Mutations at a nanobody interface with a DUF2147 domain-containing protein

A leucine on one strand of the target, a DUF2147 domain-containing protein, lay where the starting nanobody's CDR loops converged. All structures and outcomes here were computed by a predictive model, not measured.

Target sequence: MRSIIIAAALALSAFTAQAAEPIEGNWKTASGATAQIAPCGGAYCVTLKSGKHNGKQIGKMSGSGESYKGEITDPETDKTYAGSGSVSGNSLKMRGCVMAVLCKTQTWSRL

Starting nanobody: QVQLVESGGGLVQAGGSLRLACIASGRISGVYYMAWFRQAPGKEREFVAAIDWDEDSTYYGESVKGRFTISRDNAKNTVYLQMNRLKPEDTAVYFCAALEFLAYGDPPFNPGFFWGQGTQVTVSS

Predicted structure:
Amino acid sequence: MRSIIIAAALALSAFTAQAAEPIEGNWKTASGATAQIAPCGGAYCVTLKSGKHNGKQIGKMSGSGESYKGEITDPETDKTYAGSGSVSGNSLKMRGCVMAVLCKTQTWSRL
Amino acid sequence: QVQLVESGGGLVQAGGSLRLACIASGRISGVYYMAWFRQAPGKEREFVAAIDWDEDSTYYGESVKGRFTISRDNAKNTVYLQMNRLKPEDTAVYFCAALEFLAYGDPPFNPGFFWGQGTQVTVSS
């Protein structure tokens, strides 16, 4: 009687966890609201998690490391404007512009 | 609210000059930019120029760059638009605007414009 030893090769699938980009996480806005930034369709979506507009997406950013560009949406009017973000450690400078040149910057802090 | 009153419009020959003034009153503390826009009949309102309320940075539309100069006199709460080398294409109603950012309790960016009544500028050939 010949014993057949079937060696089951365990294929270790390397699940490459994507490293979180510095913009990802929960942020305290300048007004004290919570905004979550998370991956969405190859970009990073900014969603409010508190306040009057809880659950609304207010931005969509593309980039890596410390520099991001995209759009910021006014949740009162649903109008979308050019936006950018600059991450420095636990600080995020969020910038919105009207007509590309009339801008306001706010600083958000990591929660 | 901020209130805006324009003056200085009128009829002028092509190549001439006009100086518009916009007097701001009421609640001014929320204003980030003062601006001029214009609207010709049947056209959308067009950006002309803006000035930072607290700094001296100025911004111009491409069609007016080099011909128009925006300035302000903070003692008079007044913004000026000096219009030189006027063309018939500059014929429009000119509106003063105040840009506020209404960032209140919510997201980082809530822009709002407050408008004057407008002043007519007519450039004849």

That leucine was target Leu102. Numbering runs sequentially along each chain, and mutations always refer to the binder.

Trial 1 made F101V+G105N+P107I+F113Y in CDR3. The original residues contacted, respectively, target Cys103 and Lys104, Ser31, Pro75, and Val98. The variant scored below the start. The pose shifted, Val101 made no steady contact, and binder Leu99 left target Val98 and Leu102. Lost hydrophobic packing may have outweighed the new polar contacts.

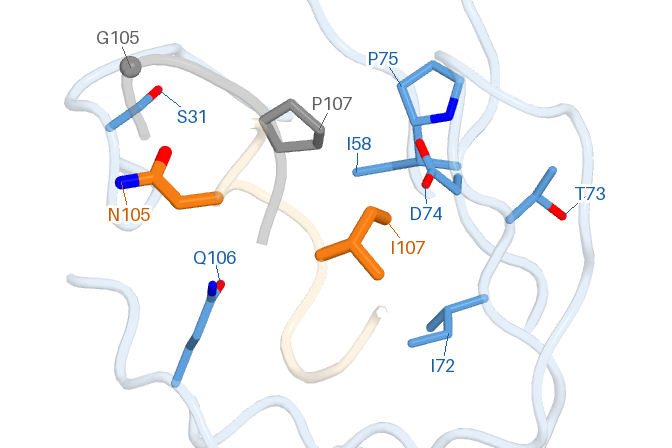
P107I and G105N near target Ser31, Pro75 and Gln106, with the old binder laid onto the new pose, old side chains gray, new ones orange and target residues blue. Throughout, dashed lines are the polar contacts of just the one model drawn; only those that persist from model to model count as bonds in the text.

Trial 2, D106Q, replaced a CDR3 aspartate whose backbone hydrogen-bonded to target Ser31. Predicted affinity fell sharply. The model could not place the variant reliably, leaving the cause unclear.

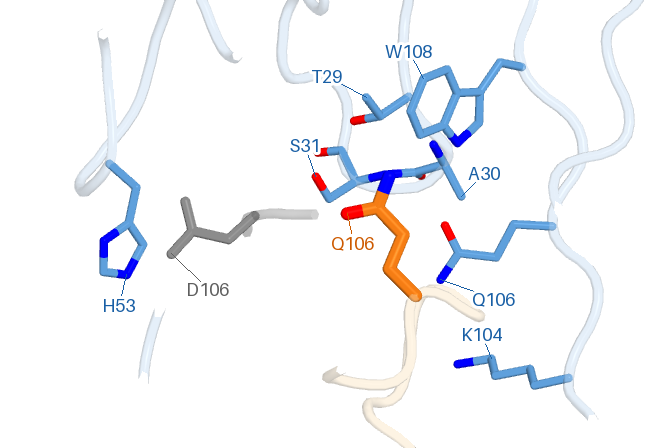
D106Q laid onto the earlier pose, near target Ser31 and His53.

Trial 3 tried D106N at the same Ser31 contact, keeping the side chain's size without its charge. It scored far below the start and also lacked a dependable pose. Charge may have mattered in this particular loop sequence.

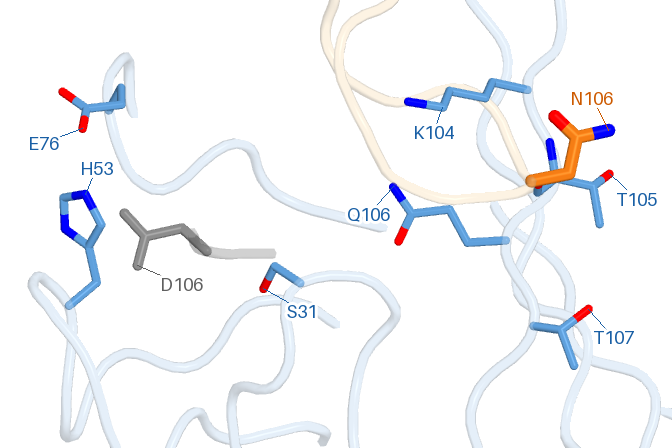
D106N laid onto the earlier pose, near target Ser31 and Glu76.

Trial 4, P107S, changed a CDR3 proline resting against target Pro75. Predicted affinity rose, making this the current lead. Ser107 hydrogen-bonded to target Asp74 and, through its backbone, to target Gln106. A small hydroxyl probably suited the carboxylate, to which proline could donate no hydrogen bond.

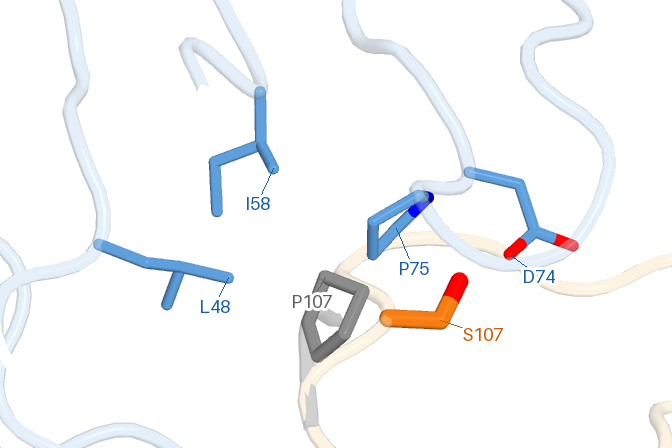
P107S beside target Asp74 and Pro75.

Trial 5 made Y33L in CDR1, where tyrosine lay against target Leu102 and hydrogen-bonded to the backbone of target Cys103. The variant scored far below the current lead. No reliable pose emerged, perhaps because leucine offered neither the ring nor the hydroxyl.

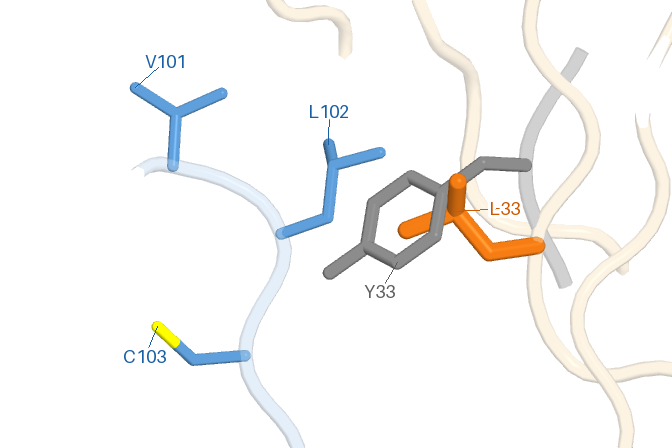
Y33L beside target Leu102 and Cys103.

Trial 6 combined Y32D+Y104T+D106N+F113W. In CDR1, Tyr32 touched target Lys104. In CDR3, Tyr104 had no steady partner, Asp106 met target Ser31, Ala33 and Leu48, and Phe113 touched target Val98. The combination scored above the current lead and replaced it. Asp32 formed a salt bridge with target Lys104, the Thr104 backbone bonded to target Ser31, Asn106 bonded to the backbone of target Lys52, and Trp113 spanned target Val98 and Leu102. Charge pairing and a broader ring plausibly helped, though no mutation was isolated. D106N, harmful alone earlier, apparently depended on its surroundings.

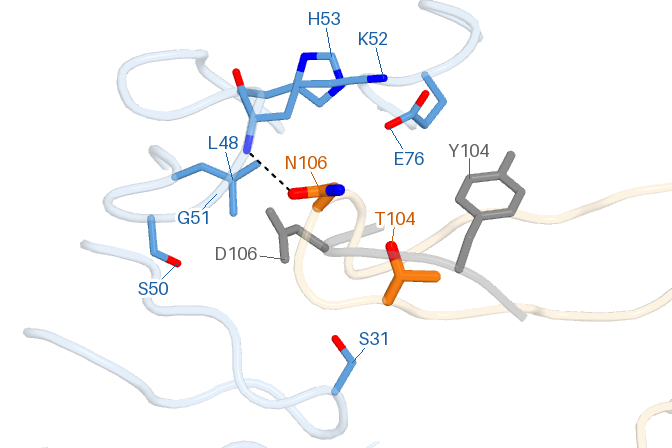
D106N and Y104T near target Ser31 and Lys52.

Trial 7, N106Q+P108A, altered that Lys52 contact and a CDR3 proline nestled against target Thr29, Leu48 and Ile58. Predicted affinity fell. The glutamine only grazed Lys52, and the alanine lost Leu48 and Ile58, suggesting that one was too long or the other too small.

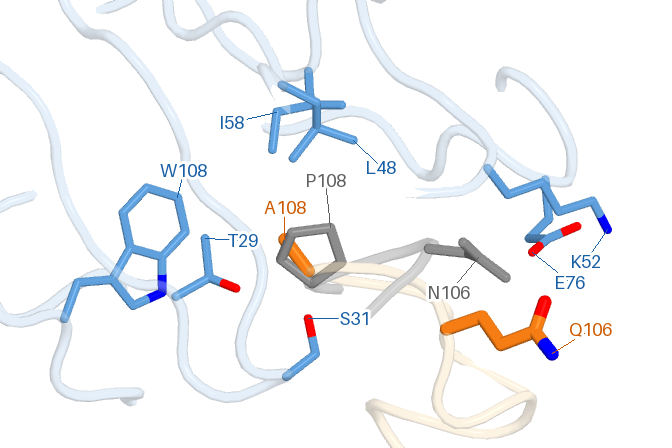
P108A and N106Q near target Thr29, Lys52 and Ile58.

Trial 8 made Y59F+L99I+T104I+P111L. Tyr59 in CDR2 touched target Val101 and Leu102. In CDR3, Leu99 met target Val98 and Leu102, Thr104 met target Ser31, and Pro111 met target Asp74, Tyr81 and Val98. A large fall in predicted affinity followed. Phe59 kept its contacts, but Ile99 loosened and hydrogen bonds from binder positions 104, 106 and 107 disappeared, pointing to a disturbed CDR3.

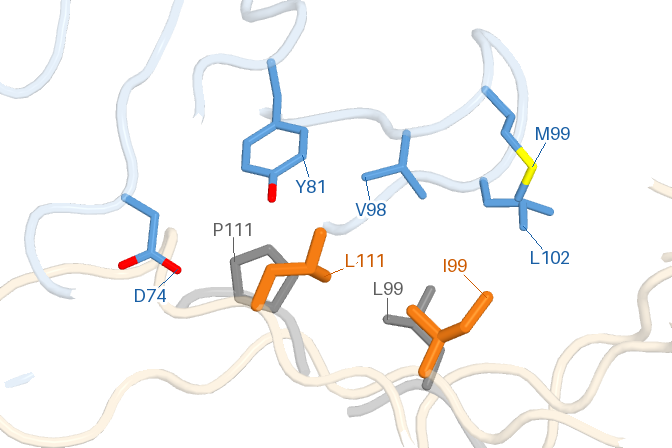
P111L and L99I near target Tyr81, Val98 and Leu102.

Trial 9, Y33M+F109Y, changed the tyrosine at target Leu102 and Cys103 and a CDR3 phenylalanine set among target Ile72, Tyr81 and Gly96. It scored far below the current lead, with no trustworthy pose. Losing Tyr33 might have sufficed, so the effect of the added hydroxyl at 109 remained unknown.

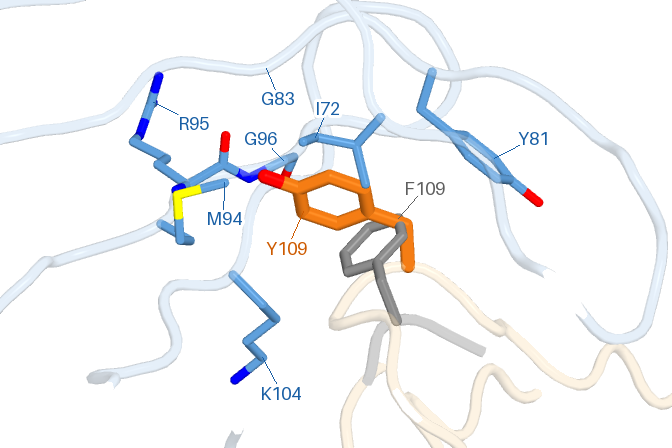
F109Y among target Ile72, Tyr81 and Gly96.

Trial 10, Y33R+S107G, replaced the same tyrosine and the serine bonded to target Asp74. Predicted affinity fell steeply. The pose was uncertain, but removing both hydrogen-bonding hydroxyls was a plausible cause.

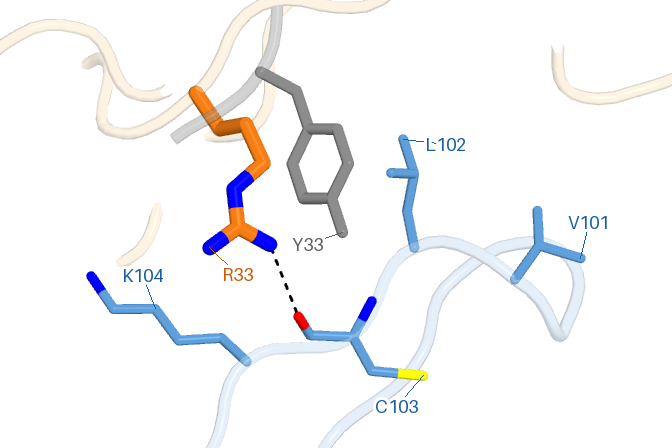
Y33R near target Leu102, Cys103 and Lys104.

Trial 11, Y33S+P108T, changed that tyrosine and the proline against target Thr29, Leu48 and Ile58. The pair scored far below the current lead. Ser33 scarcely reached target Leu102 and lost the Cys103 bond, while Thr108 lay against target Ile58 and Trp108. A hydroxyl without the ring's reach seemed insufficient at position 33.

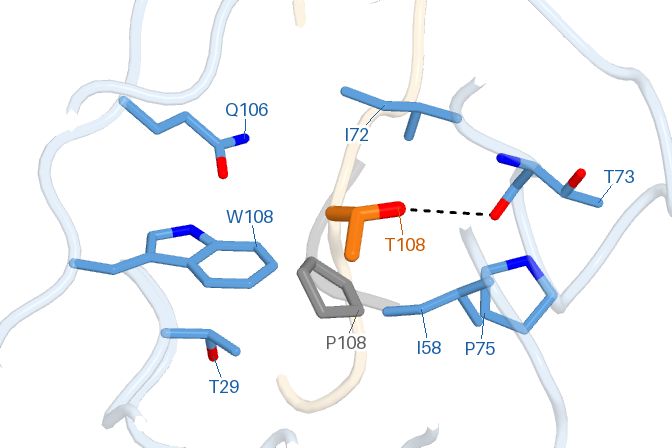
P108T near target Ile58 and Trp108.

Trial 12 made A103S+S107N in CDR3, where Ala103 brushed target Ser31 and Gln106, and Ser107 engaged target Asp74 and Pro75. Predicted affinity fell. Asn107 kept those partners and Ser103 made only marginal contact, while binder Asn110 lost its packing against Asp74. These small differences did not clearly explain the result.

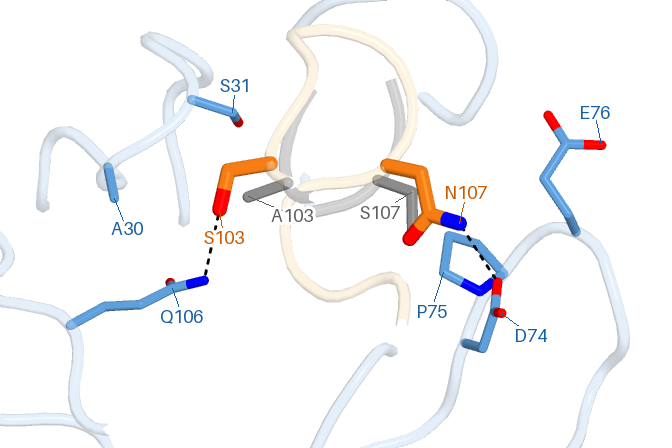
S107N and A103S near target Asp74, Pro75 and Gln106.

Trial 13, A103S+G112L, changed the same lightly engaged alanine and a CDR3 glycine with no steady target contact. It scored above the current lead and was carried forward. Ser103 now hydrogen-bonded to target Gln106, and binder Phe37 and Trp113 gained contact with target Met99. Leu112 found no steady partner but may have influenced loop shape, so the credit could not be divided.

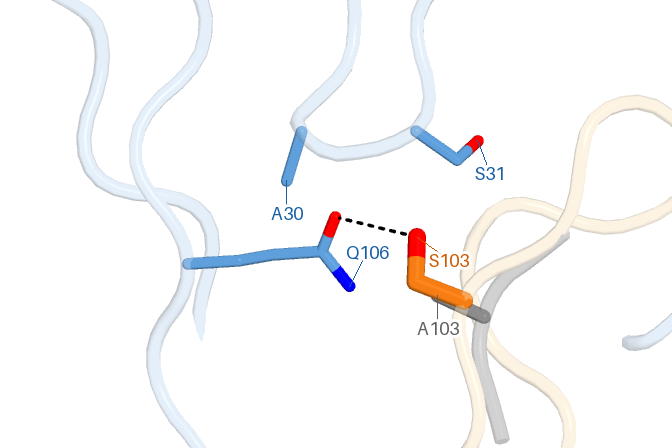
A103S near target Ser31 and Gln106.

Trial 14, S103P+F109L, replaced the serine bonded to target Gln106 and the ring among target Ile72, Tyr81 and Gly96. Predicted affinity fell by a wide margin. Leu109 occupied the same pocket, but binder positions 103, 104 and 106 lost hydrogen bonds. Proline may have distorted the loop, or leucine may have filled the pocket less well.

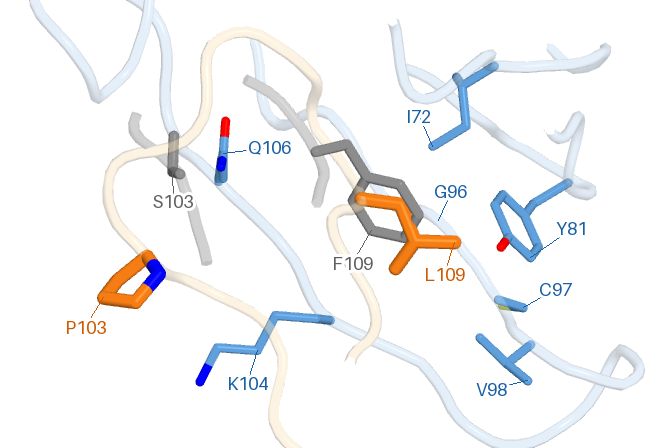
F109L and S103P near target Ile72, Tyr81 and Gln106.

Trial 15 made A50W+N106T+S107Y+F109S. Ala50 in CDR2 touched target Leu102, while the CDR3 residues engaged target Lys52, Asp74 and the Tyr81 pocket, respectively. The variant scored far below the current lead and could not be placed with confidence. Crowding at small positions and an emptied pocket were both possible causes.

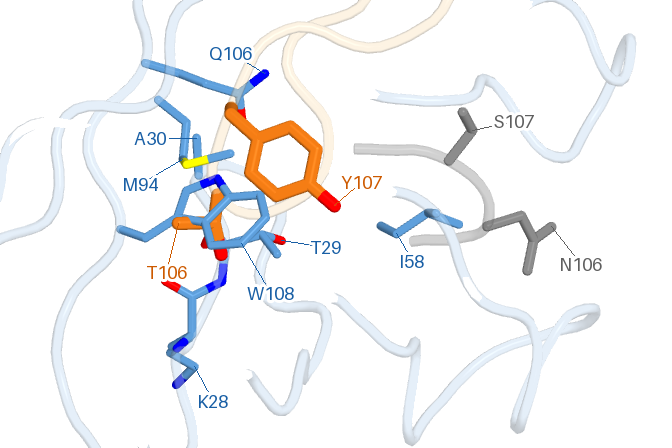
S107Y and N106T laid onto the earlier pose, near target Thr29, Ile58 and Trp108.

Trial 16 tested P108V alone, where proline now touched target Thr29, Leu48, Ile58 and Trp108. Predicted affinity fell. Of these partners, valine kept only Ile58, adding target Asp74 and Pro75, and binder Ser103 lost its hydrogen bond. Alanine, threonine and valine all lost Leu48, suggesting that proline's ring seated this turn best.

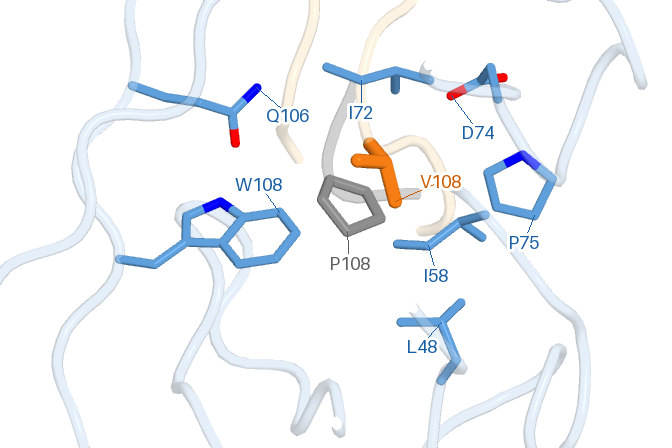
P108V near target Leu48, Ile58 and Pro75.

Trial 17 made F101M+N110S in CDR3. Phe101 lay across target Val98, Leu102, Cys103 and Lys104, and Asn110 hydrogen-bonded to target Asp74. Predicted affinity was essentially unchanged, and the current lead stayed. Met101 covered the same surface and Ser110 kept the bond, so both apparently supplied similar chemistry.

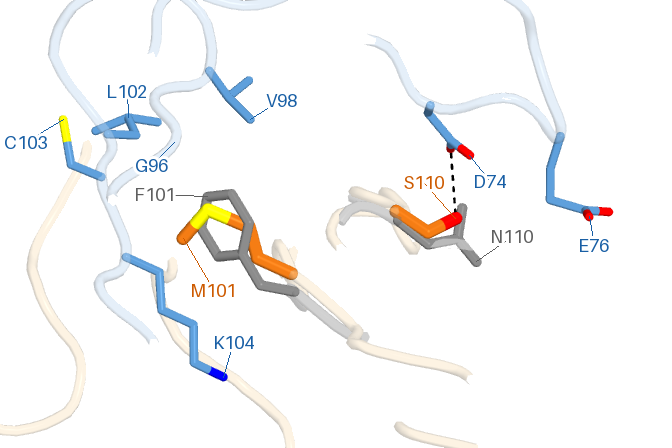
F101M and N110S near target Asp74, Val98 and Lys104.

The best design came from trial 13 and carried Y32D+A103S+Y104T+D106N+P107S+G112L+F113W. It scored far above the start, with a confidently predicted interface.

Final nanobody: QVQLVESGGGLVQAGGSLRLACIASGRISGVDYMAWFRQAPGKEREFVAAIDWDEDSTYYGESVKGRFTISRDNAKNTVYLQMNRLKPEDTAVYFCAALEFLSTGNSPFNPLWFWGQGTQVTVSS

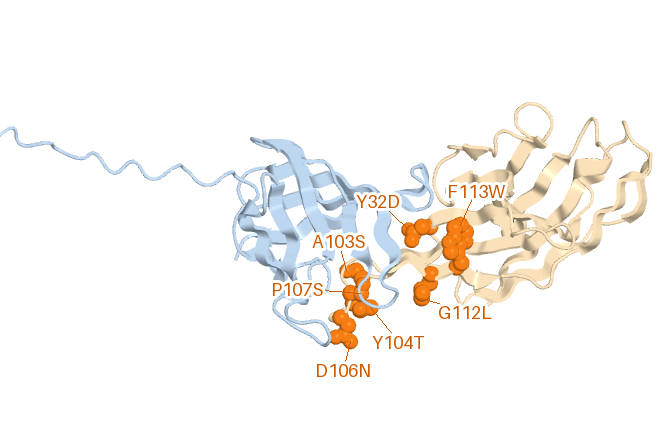
The final complex, with the target pale blue, the binder pale orange and side chains that differ from the start as orange spheres.

Overall, the predictions favored hydrophobic cover over target Val98, Met99, Val101 and Leu102, supplied by binder Tyr33, framework Phe37 and Phe47, Ala50, Tyr59, Leu99, Trp113 and phenylalanine or methionine at 101. Tyr33 also reached the target backbone, and every variant lacking it scored far lower. In CDR3, the predictions favored Pro108 against target Leu48 and Ile58, and Phe109 beside target Ile72 and Tyr81, although Phe109 was never changed alone.

Around this core, they favored short polar side chains: binder Asp32 for target Lys104, Ser103 for target Gln106, Asn106 for target Lys52, and Ser107 with asparagine or serine at 110 for target Asp74. Of these, only Ser107 was shown to raise predicted affinity by itself. The predictions argued against replacing binder Tyr33 or Pro108, placing glutamine at 106, neutralizing Asp106 in the otherwise unchanged starting loop, and combining mutations that stripped CDR3 of its hydrogen bonds.